# Editing a minibinder against an Alteribacter KTSC domain-containing protein

The target was a KTSC domain-containing protein from Alteribacter.

Target sequence: MEMEFVQINDQQVKSLAYDDMNQQLHVRYQNGEYLVYYGVKKADYVALQGTADTAGFIDSKIALDYRSERMN

Starting binder: NPPLTPRERRDAELRELYRELFARLAALRARVERRAAAAGGPSPADARLLAAIDELQGNMRVGVMNPSDESFERNRARLDELEREA

Computed backbone of the complex, before any changes:
């Protein structure tokens, strides 16, 4: 199943994709950075989709709870 | 699960300390944005501050991935500078 990136209206985040099978959150930033957060629970992804501040939610919740890697 | 090594424990501690830095950075951004909105848009100085805040947020995001005392202190010091300039 192909992972689909959803475009985000945010100053810092360009798009998100959630790989449900592997529990990986993919984040592409406006500055060109591409990060993957591992083991991200579906409930946290759902909460992220509902936030008014996507970059803030990632930095203040996701990044603190989950390991990550810069892909580029 | 095996217990955390000293390095892994310090990494977790630093990630928790980053919680405060991100909160401070968000508060700083909000203050500058409110000031800019009240003035009908950012002044050149506020525009530069907002760009520096964006840059610091990116540096902190990377710093939290592989935390170290050195990179944490560098980011904290930069935040202190921006708070003073605002």
């Amino acid at each position: 199943m192909e992972m689909e990136f959803v475009q985000i209206n945010d100053q810092q985040v360009k798009s998100l994709a959630y790989d449900d099978m592997n529990q990986q959150l993919h984040v592409r930033y406006q500055n060109g950075e591409y990060l993957v957060y591992y083991g991200v629970k579906k409930a946290d992804y759902v909460a992220l989709q509902g936030t008014a501040d996507t970059a803030g939610f990632i930095d203040s919740k996701i990044a603190l709870d989950y390991r990550s890697e810069r892909m580029n | 699960n095996p217990p955390l090594t000293p390095r892994e424990r310090r990494d977790a501690e630093l990630r928790e300390l980053y919680r405060e830095l991100f909160a401070r950075l968000a508060a700083l951004r909000a203050r500058v944005e409110r000031r800019a909105a009240a003035a009908g848009g950012p002044s050149p100085a506020d525009a530069r501050l907002l760009a520096a805040i964006d840059e610091l947020q990116g540096n902190m995001r990377v710093g939290v991935m592989n935390p170290s005392d050195e990179s944490f202190e560098r980011n904290r010091a930069r935040l202190d500078e921006l708070e003073r300039e605002a």

All structures and binding outcomes here were computed, with no affinity measurements behind them.

## Trial 1: D54P

Asp54, on the binder's second helix, only grazed target Gln12. With D54P, predicted affinity increased, and the variant became the parent. Proline rested against Gln12, and binder Arg29 gained a salt bridge to target Asp53, although binder Gln57 lost its hydrogen bond to Gln12. The compact ring probably fitted this target loop more snugly.

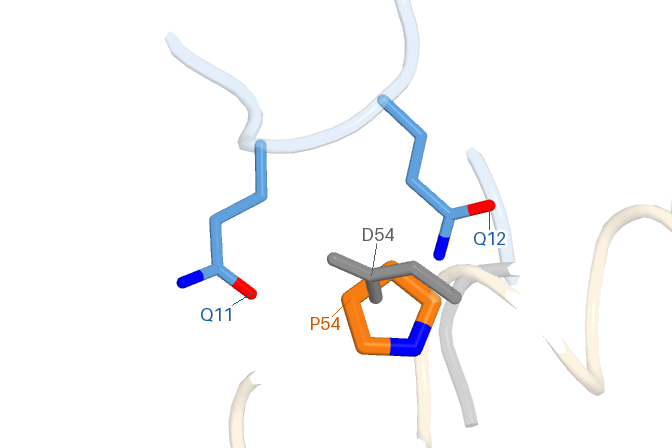
D54P near target Gln11 and Gln12, with the old side chain gray, the new one orange and target residues blue. Here and below, any dashes link polar atoms that lie close in one sampled model; the text goes by what most predictions agree on, which may be fewer bonds.

## Trial 2: Q57S/G58T/R61M/M65T

On helix 2, Gln57 had contacted target Gln12 and Asp59, Gly58 had brushed Gln12, and Met65 had covered Leu35, Glu69 and Arg70. Binder Arg61 had hydrogen-bonded to target Gln12 and Tyr29 and paired with Asp59. Replacing all four was predicted to be harmful. Ser57 and Thr58 bonded to Gln12 and both other new residues packed against the target, but uncharged Met61 could not keep the Asp59 salt bridge, a plausible cost.

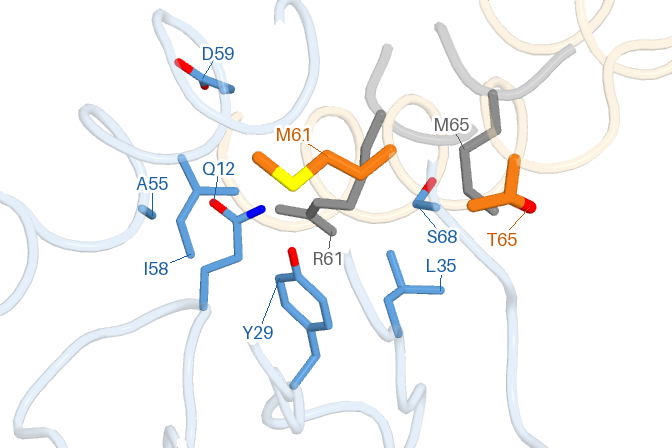
R61M and M65T with target Tyr29, Leu35, Asp59 and Ser68.

## Trial 3: R15Y/P54W

Aromatic residues replaced helix 1 Arg15, which skimmed target Leu64, and Pro54, which lay against target Gln12. Predicted affinity decreased sharply, and no reliable binding arrangement emerged. Tryptophan may have been too bulky for the loop, though its effect was not isolated.

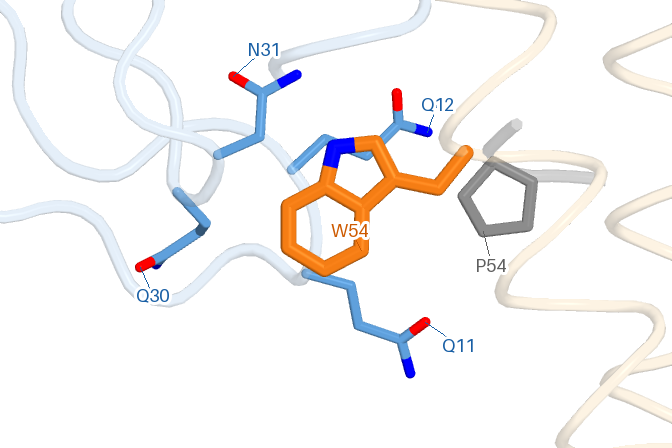
P54W beside target Gln11, Gln12, Gln30 and Asn31.

## Trial 4: F22Y/G58S/R61L/M65W

Phe22, on helix 1, leaned on target Asp59 and Ser60. It was edited along with Gly58 near target Gln12, Arg61 at Asp59 and Met65 over Leu35. The set was predicted to destabilize the complex greatly. The binder could not be placed with confidence, perhaps because leucine offered none of arginine's polar bonds.

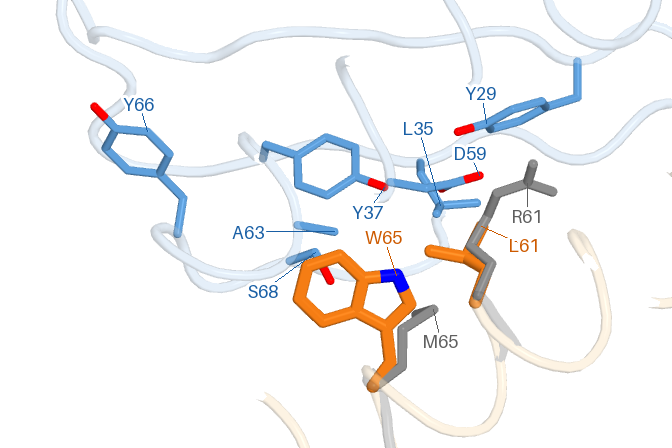
R61L and M65W laid onto the parent's pose, near target Tyr29, Leu35 and Asp59.

## Trial 5: R19M/R29Y/R61L/V64L

Binder Arg19 and Val64 both touched target Leu64, while Arg29 and Arg61 paired with target Asp53 and Asp59, respectively. Editing all four was expected to hurt badly. The new contacts were uncertain, but losing three arginines probably spoiled the charge match with this acidic surface.

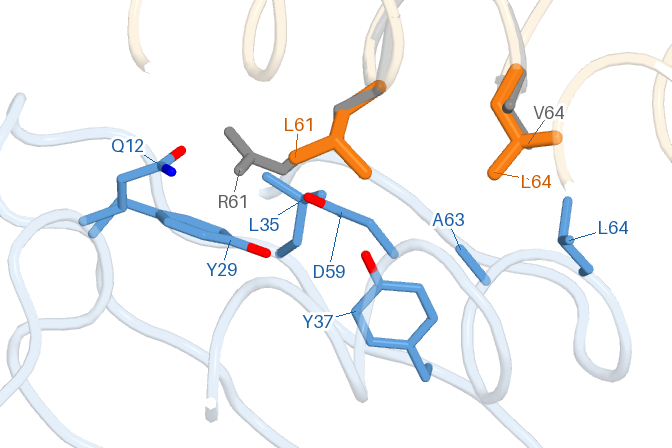
R61L and V64L superimposed on the parent's pose, with target Tyr29, Asp59, Ala63 and Leu64.

## Trial 6: R29D

R29D reversed the charge of the helix 1 residue that bridged to target Asp53. This single edit was predicted to be strongly deleterious and left no dependable model of the complex. An attraction had likely become a repulsion between carboxylates.

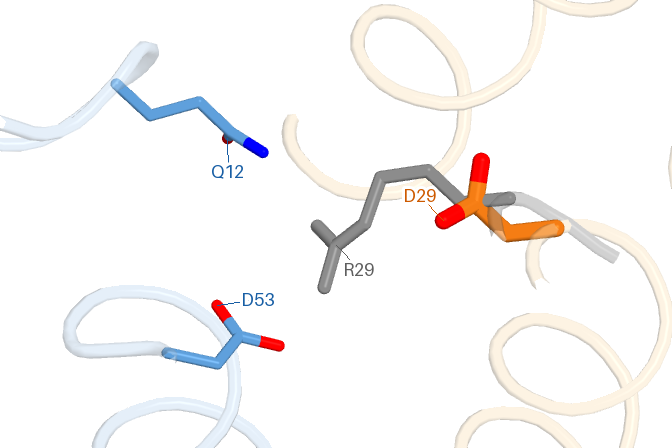
R29D with target Gln12 and Asp53.

## Trial 7: A26F/M65R

Ala26, on helix 1, had no lasting target contact, whereas Met65 lay across target Leu35, Glu69 and Arg70. A26F/M65R increased predicted affinity greatly and was carried forward. Phe26 reached target Gly56 and Ser60, Arg65 made only glancing contacts, and binder Gln57 traded packing for a renewed hydrogen bond to target Gln12. Glycine leaves room on a helix for a flat ring, which makes Phe26 a plausible contributor, but neither edit was tested alone.

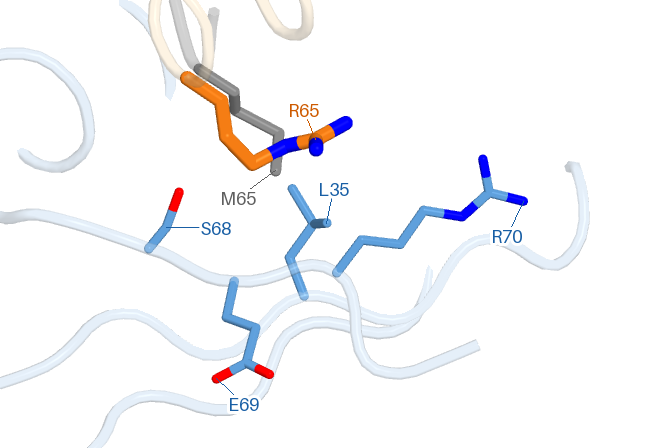
M65R beside target Leu35, Ser68, Glu69 and Arg70.

## Trial 8: F22Q

F22Q exchanged the ring lying on target Asp59 and Ser60 for a flexible amide. A large decrease in predicted affinity followed. Gln22 still met Asp59 but no longer Ser60, suggesting that this stretch of target helix favored broad, nonpolar cover.

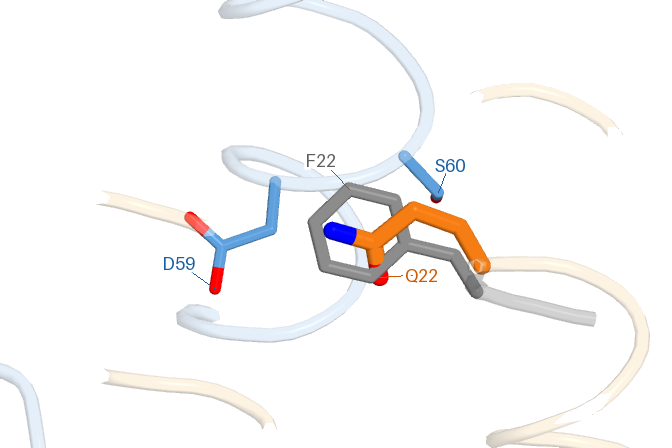
F22Q against target Asp59 and Ser60.

## Trial 9: R19I/P54I

Isoleucine replaced both Arg19, against target Leu64, and Pro54, against target Gln12. The pair was predicted to be very harmful, and the binder's position became uncertain. A branched side chain may have lacked arginine's reach or fitted the loop less well than proline.

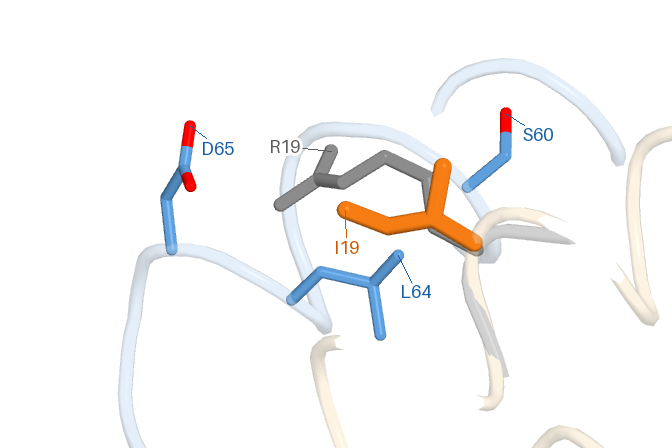
R19I laid onto the parent's pose, near target Ser60, Leu64 and Asp65.

## Trial 10: R19H/F22L/Q57R/R65H

Binder Arg19 and Phe22 lined the target helix, Gln57 hydrogen-bonded to target Gln12 and Asp59, and Arg65 skirted the target's strands. Changing them together was predicted to destabilize the complex severely. No trustworthy structure resulted, so the loss of the ring and of glutamine's bonds remained only possible causes.

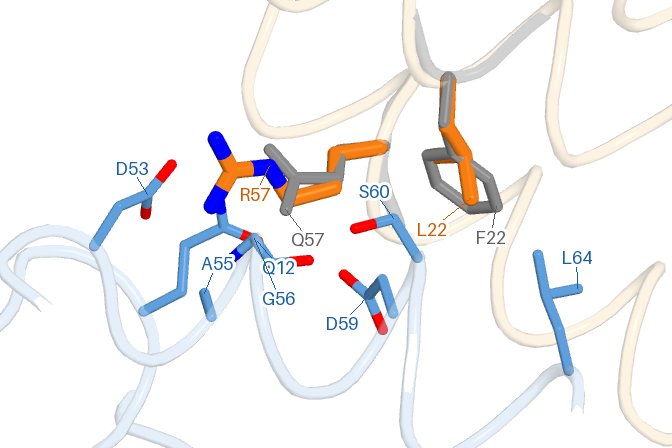
Q57R and F22L overlaid on the parent's pose, with target Gln12, Asp59 and Ser60.

## Trial 11: R15K

R15K kept the positive charge on a residue that only grazed target Leu64. It was predicted to be neutral, and the parent was retained. Lys15 brushed target Ala63, Leu64 and Tyr66, consistent with a peripheral site where either basic residue served.

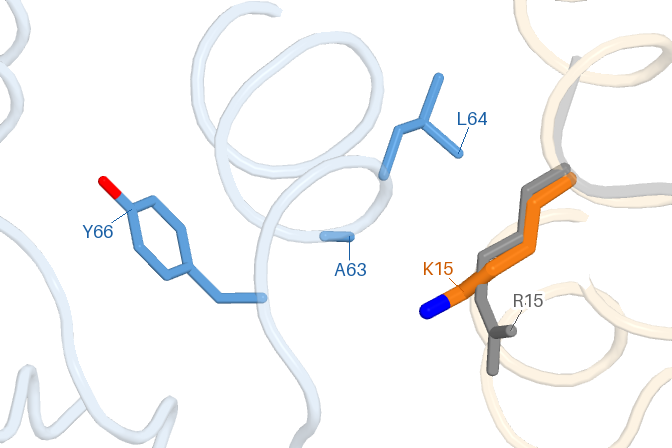
R15K near target Ala63, Leu64 and Tyr66.

## Trial 12: N1S/A23P/R65L/R76K

Of the residues edited, terminal Asn1, helix 1 Ala23 and helix 3 Arg76 had no persistent target contact, while Arg65 lightly touched target Leu35, Ser68 and Arg70. The combination was predicted to be beneficial and became the parent. Leu65 settled against target Ser68 and Glu69, binder Arg19 hydrogen-bonded to the backbone of target Leu64, and binder Phe22 also reached that leucine. Closer packing at position 65 or a proline-induced adjustment of helix 1 could have contributed.

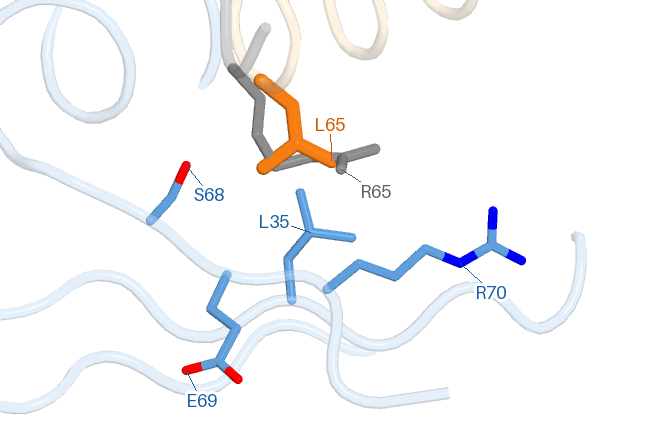
R65L with target Leu35, Ser68, Glu69 and Arg70.

## Trial 13: Q57N/R61F/V64P/L65A

These helix 2 edits replaced Gln57 and Arg61, both bonded to target Gln12 and Asp59, plus Val64 on target Ala63 and Leu64, and Leu65 on Ser68 and Glu69. Predicted affinity decreased steeply, with no credible binding geometry. Lost polar bonds, reduced packing and a proline within the helix may all have played a part.

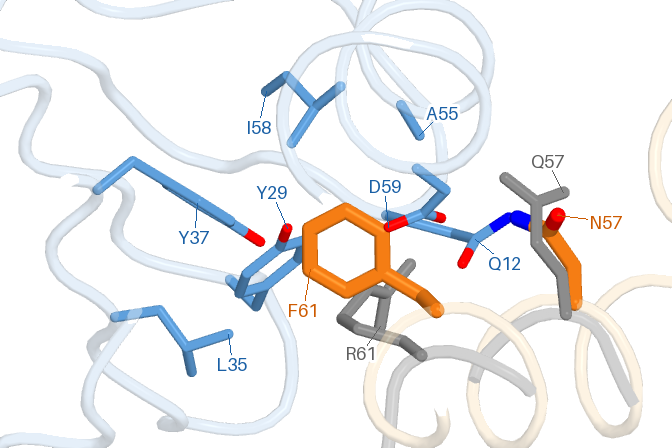
R61F and Q57N laid onto the parent's pose, near target Gln12, Tyr29 and Asp59.

## Trial 14: F22E/F26T

Polar residues replaced Phe22 and Phe26, which together covered target Gly56, Asp59, Ser60 and Leu64. The change was expected to hurt greatly, and the complex could not be modelled reliably. Besides the loss of both rings, Glu22 may have been repelled by target Asp59.

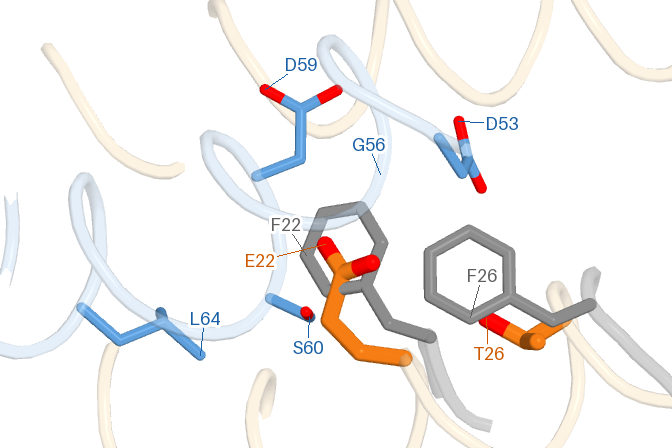
F22E and F26T with target Gly56, Asp59, Ser60 and Leu64.

## Trial 15: R15P/R61F

Binder Arg15 sat loosely by target Leu64, while Arg61 engaged target Gln12, Tyr29, Leu35 and Asp59. R15P/R61F was predicted to be highly deleterious. Its contacts were unresolved, but phenylalanine cannot form a salt bridge, and proline may have disturbed helix 1.

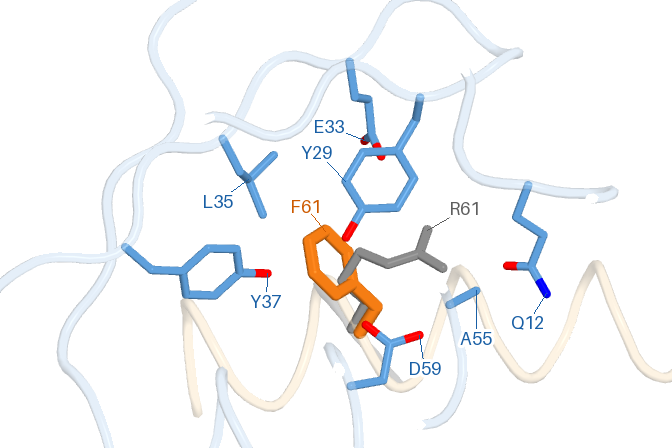
R61F superimposed on the parent's pose, among target Gln12, Tyr29, Leu35 and Asp59.

## Trial 16: R29Y/R61Y

Tyrosines replaced the binder arginines paired with target Asp53 and Asp59. The edits were predicted to destabilize the complex markedly and gave no convincing placement. Neutral hydroxyls were probably poor substitutes for positive charges.

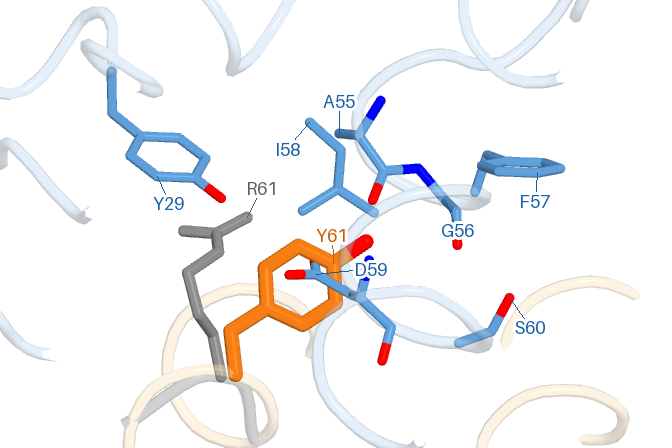
R61Y overlaid on the parent's pose, near target Tyr29, Ala55 and Asp59.

## Trial 17: R15V/R19L/F22L/P54Y

In the parent, Arg15, Arg19 and Phe22 gathered around target Leu64, Arg19 also paired with target Asp65, and Pro54 met target Gln11 and Gln12. Replacing the four decreased predicted affinity drastically. The binding mode was uncertain, though weaker cover of the target helix and crowding at the loop were both plausible.

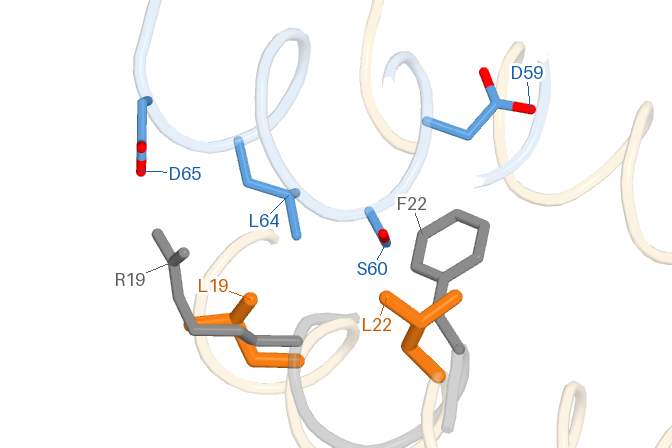
R19L and F22L laid onto the parent's pose, with target Asp59, Ser60, Leu64 and Asp65.

## Trial 18: F26L/L65F

This trial swapped the side chains of Phe26, on target Gly56 and Ser60, and Leu65, on target Ser68 and Glu69. The swap was predicted to be very harmful. Leu26 kept only Gly56, Phe65 shifted to target Glu69 and Arg70, and binder Phe22, Arg61 and Val64 each lost some packing. Where the ring sat apparently mattered, since overall composition was unchanged.

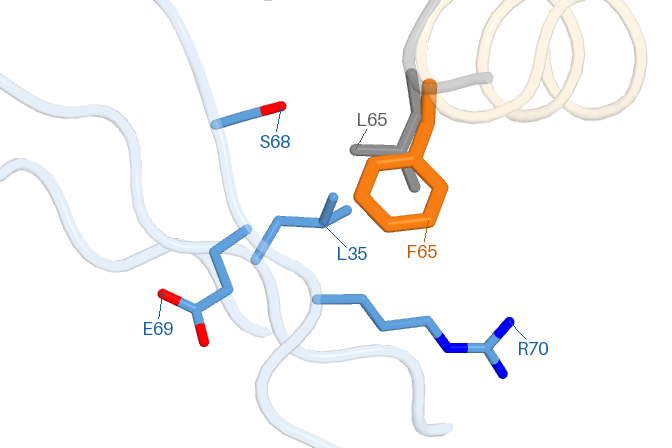
L65F beside target Leu35, Ser68, Glu69 and Arg70.

## Trial 19: P54S

P54S removed the ring nestled against target Gln11 and Gln12. Predicted affinity decreased. Serine made only faint contact with Gln12, as the original aspartate had, supporting the idea that proline's shape suited this loop.

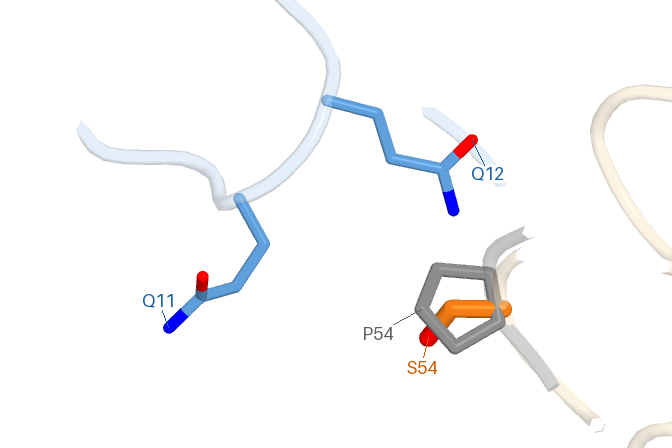
P54S next to target Gln11 and Gln12.

## The final design and what the target favors

The best design came from trial 12 and carried N1S/A23P/A26F/D54P/M65L/R76K. Its predicted affinity was far above that of the start, and its interface was modelled with confidence.

Final binder: SPPLTPRERRDAELRELYRELFPRLFALRARVERRAAAAGGPSPADARLLAAIPELQGNMRVGVLNPSDESFERNKARLDELEREA

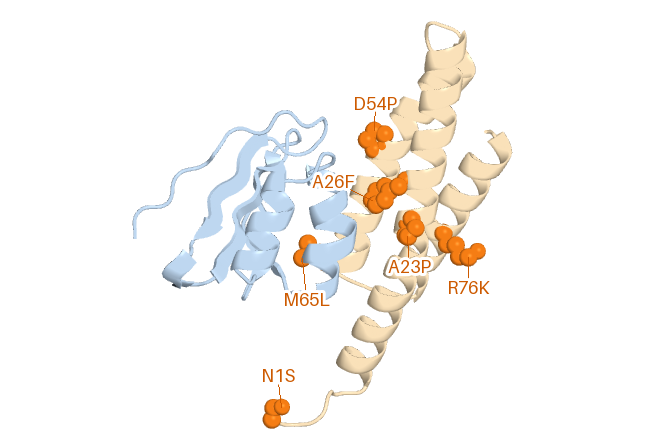
The final complex, with the target pale blue, the binder pale orange and side chains that differ from the start as orange spheres.

The predictions favored positive charges opposite the target's aspartates: binder Arg29 at Asp53, Arg61 at Asp59 and Arg19 at Asp65, although only Arg29 was edited alone. Binder Gln57 and Arg61 added hydrogen bonds to target Gln12. For packing, they favored phenylalanine at binder positions 22 and 26 along the target helix, and proline at 54 against the glutamine loop. Binder Val64 and Leu65 completed the interface, with less certain individual roles, while peripheral position 15 accepted arginine or lysine.

The predictions argued most directly against aspartate at binder position 29, glutamine at 22, and serine or aspartate at 54. Combined edits also counselled against replacing Arg61, shrinking Phe26 or putting a bulky side chain at 54.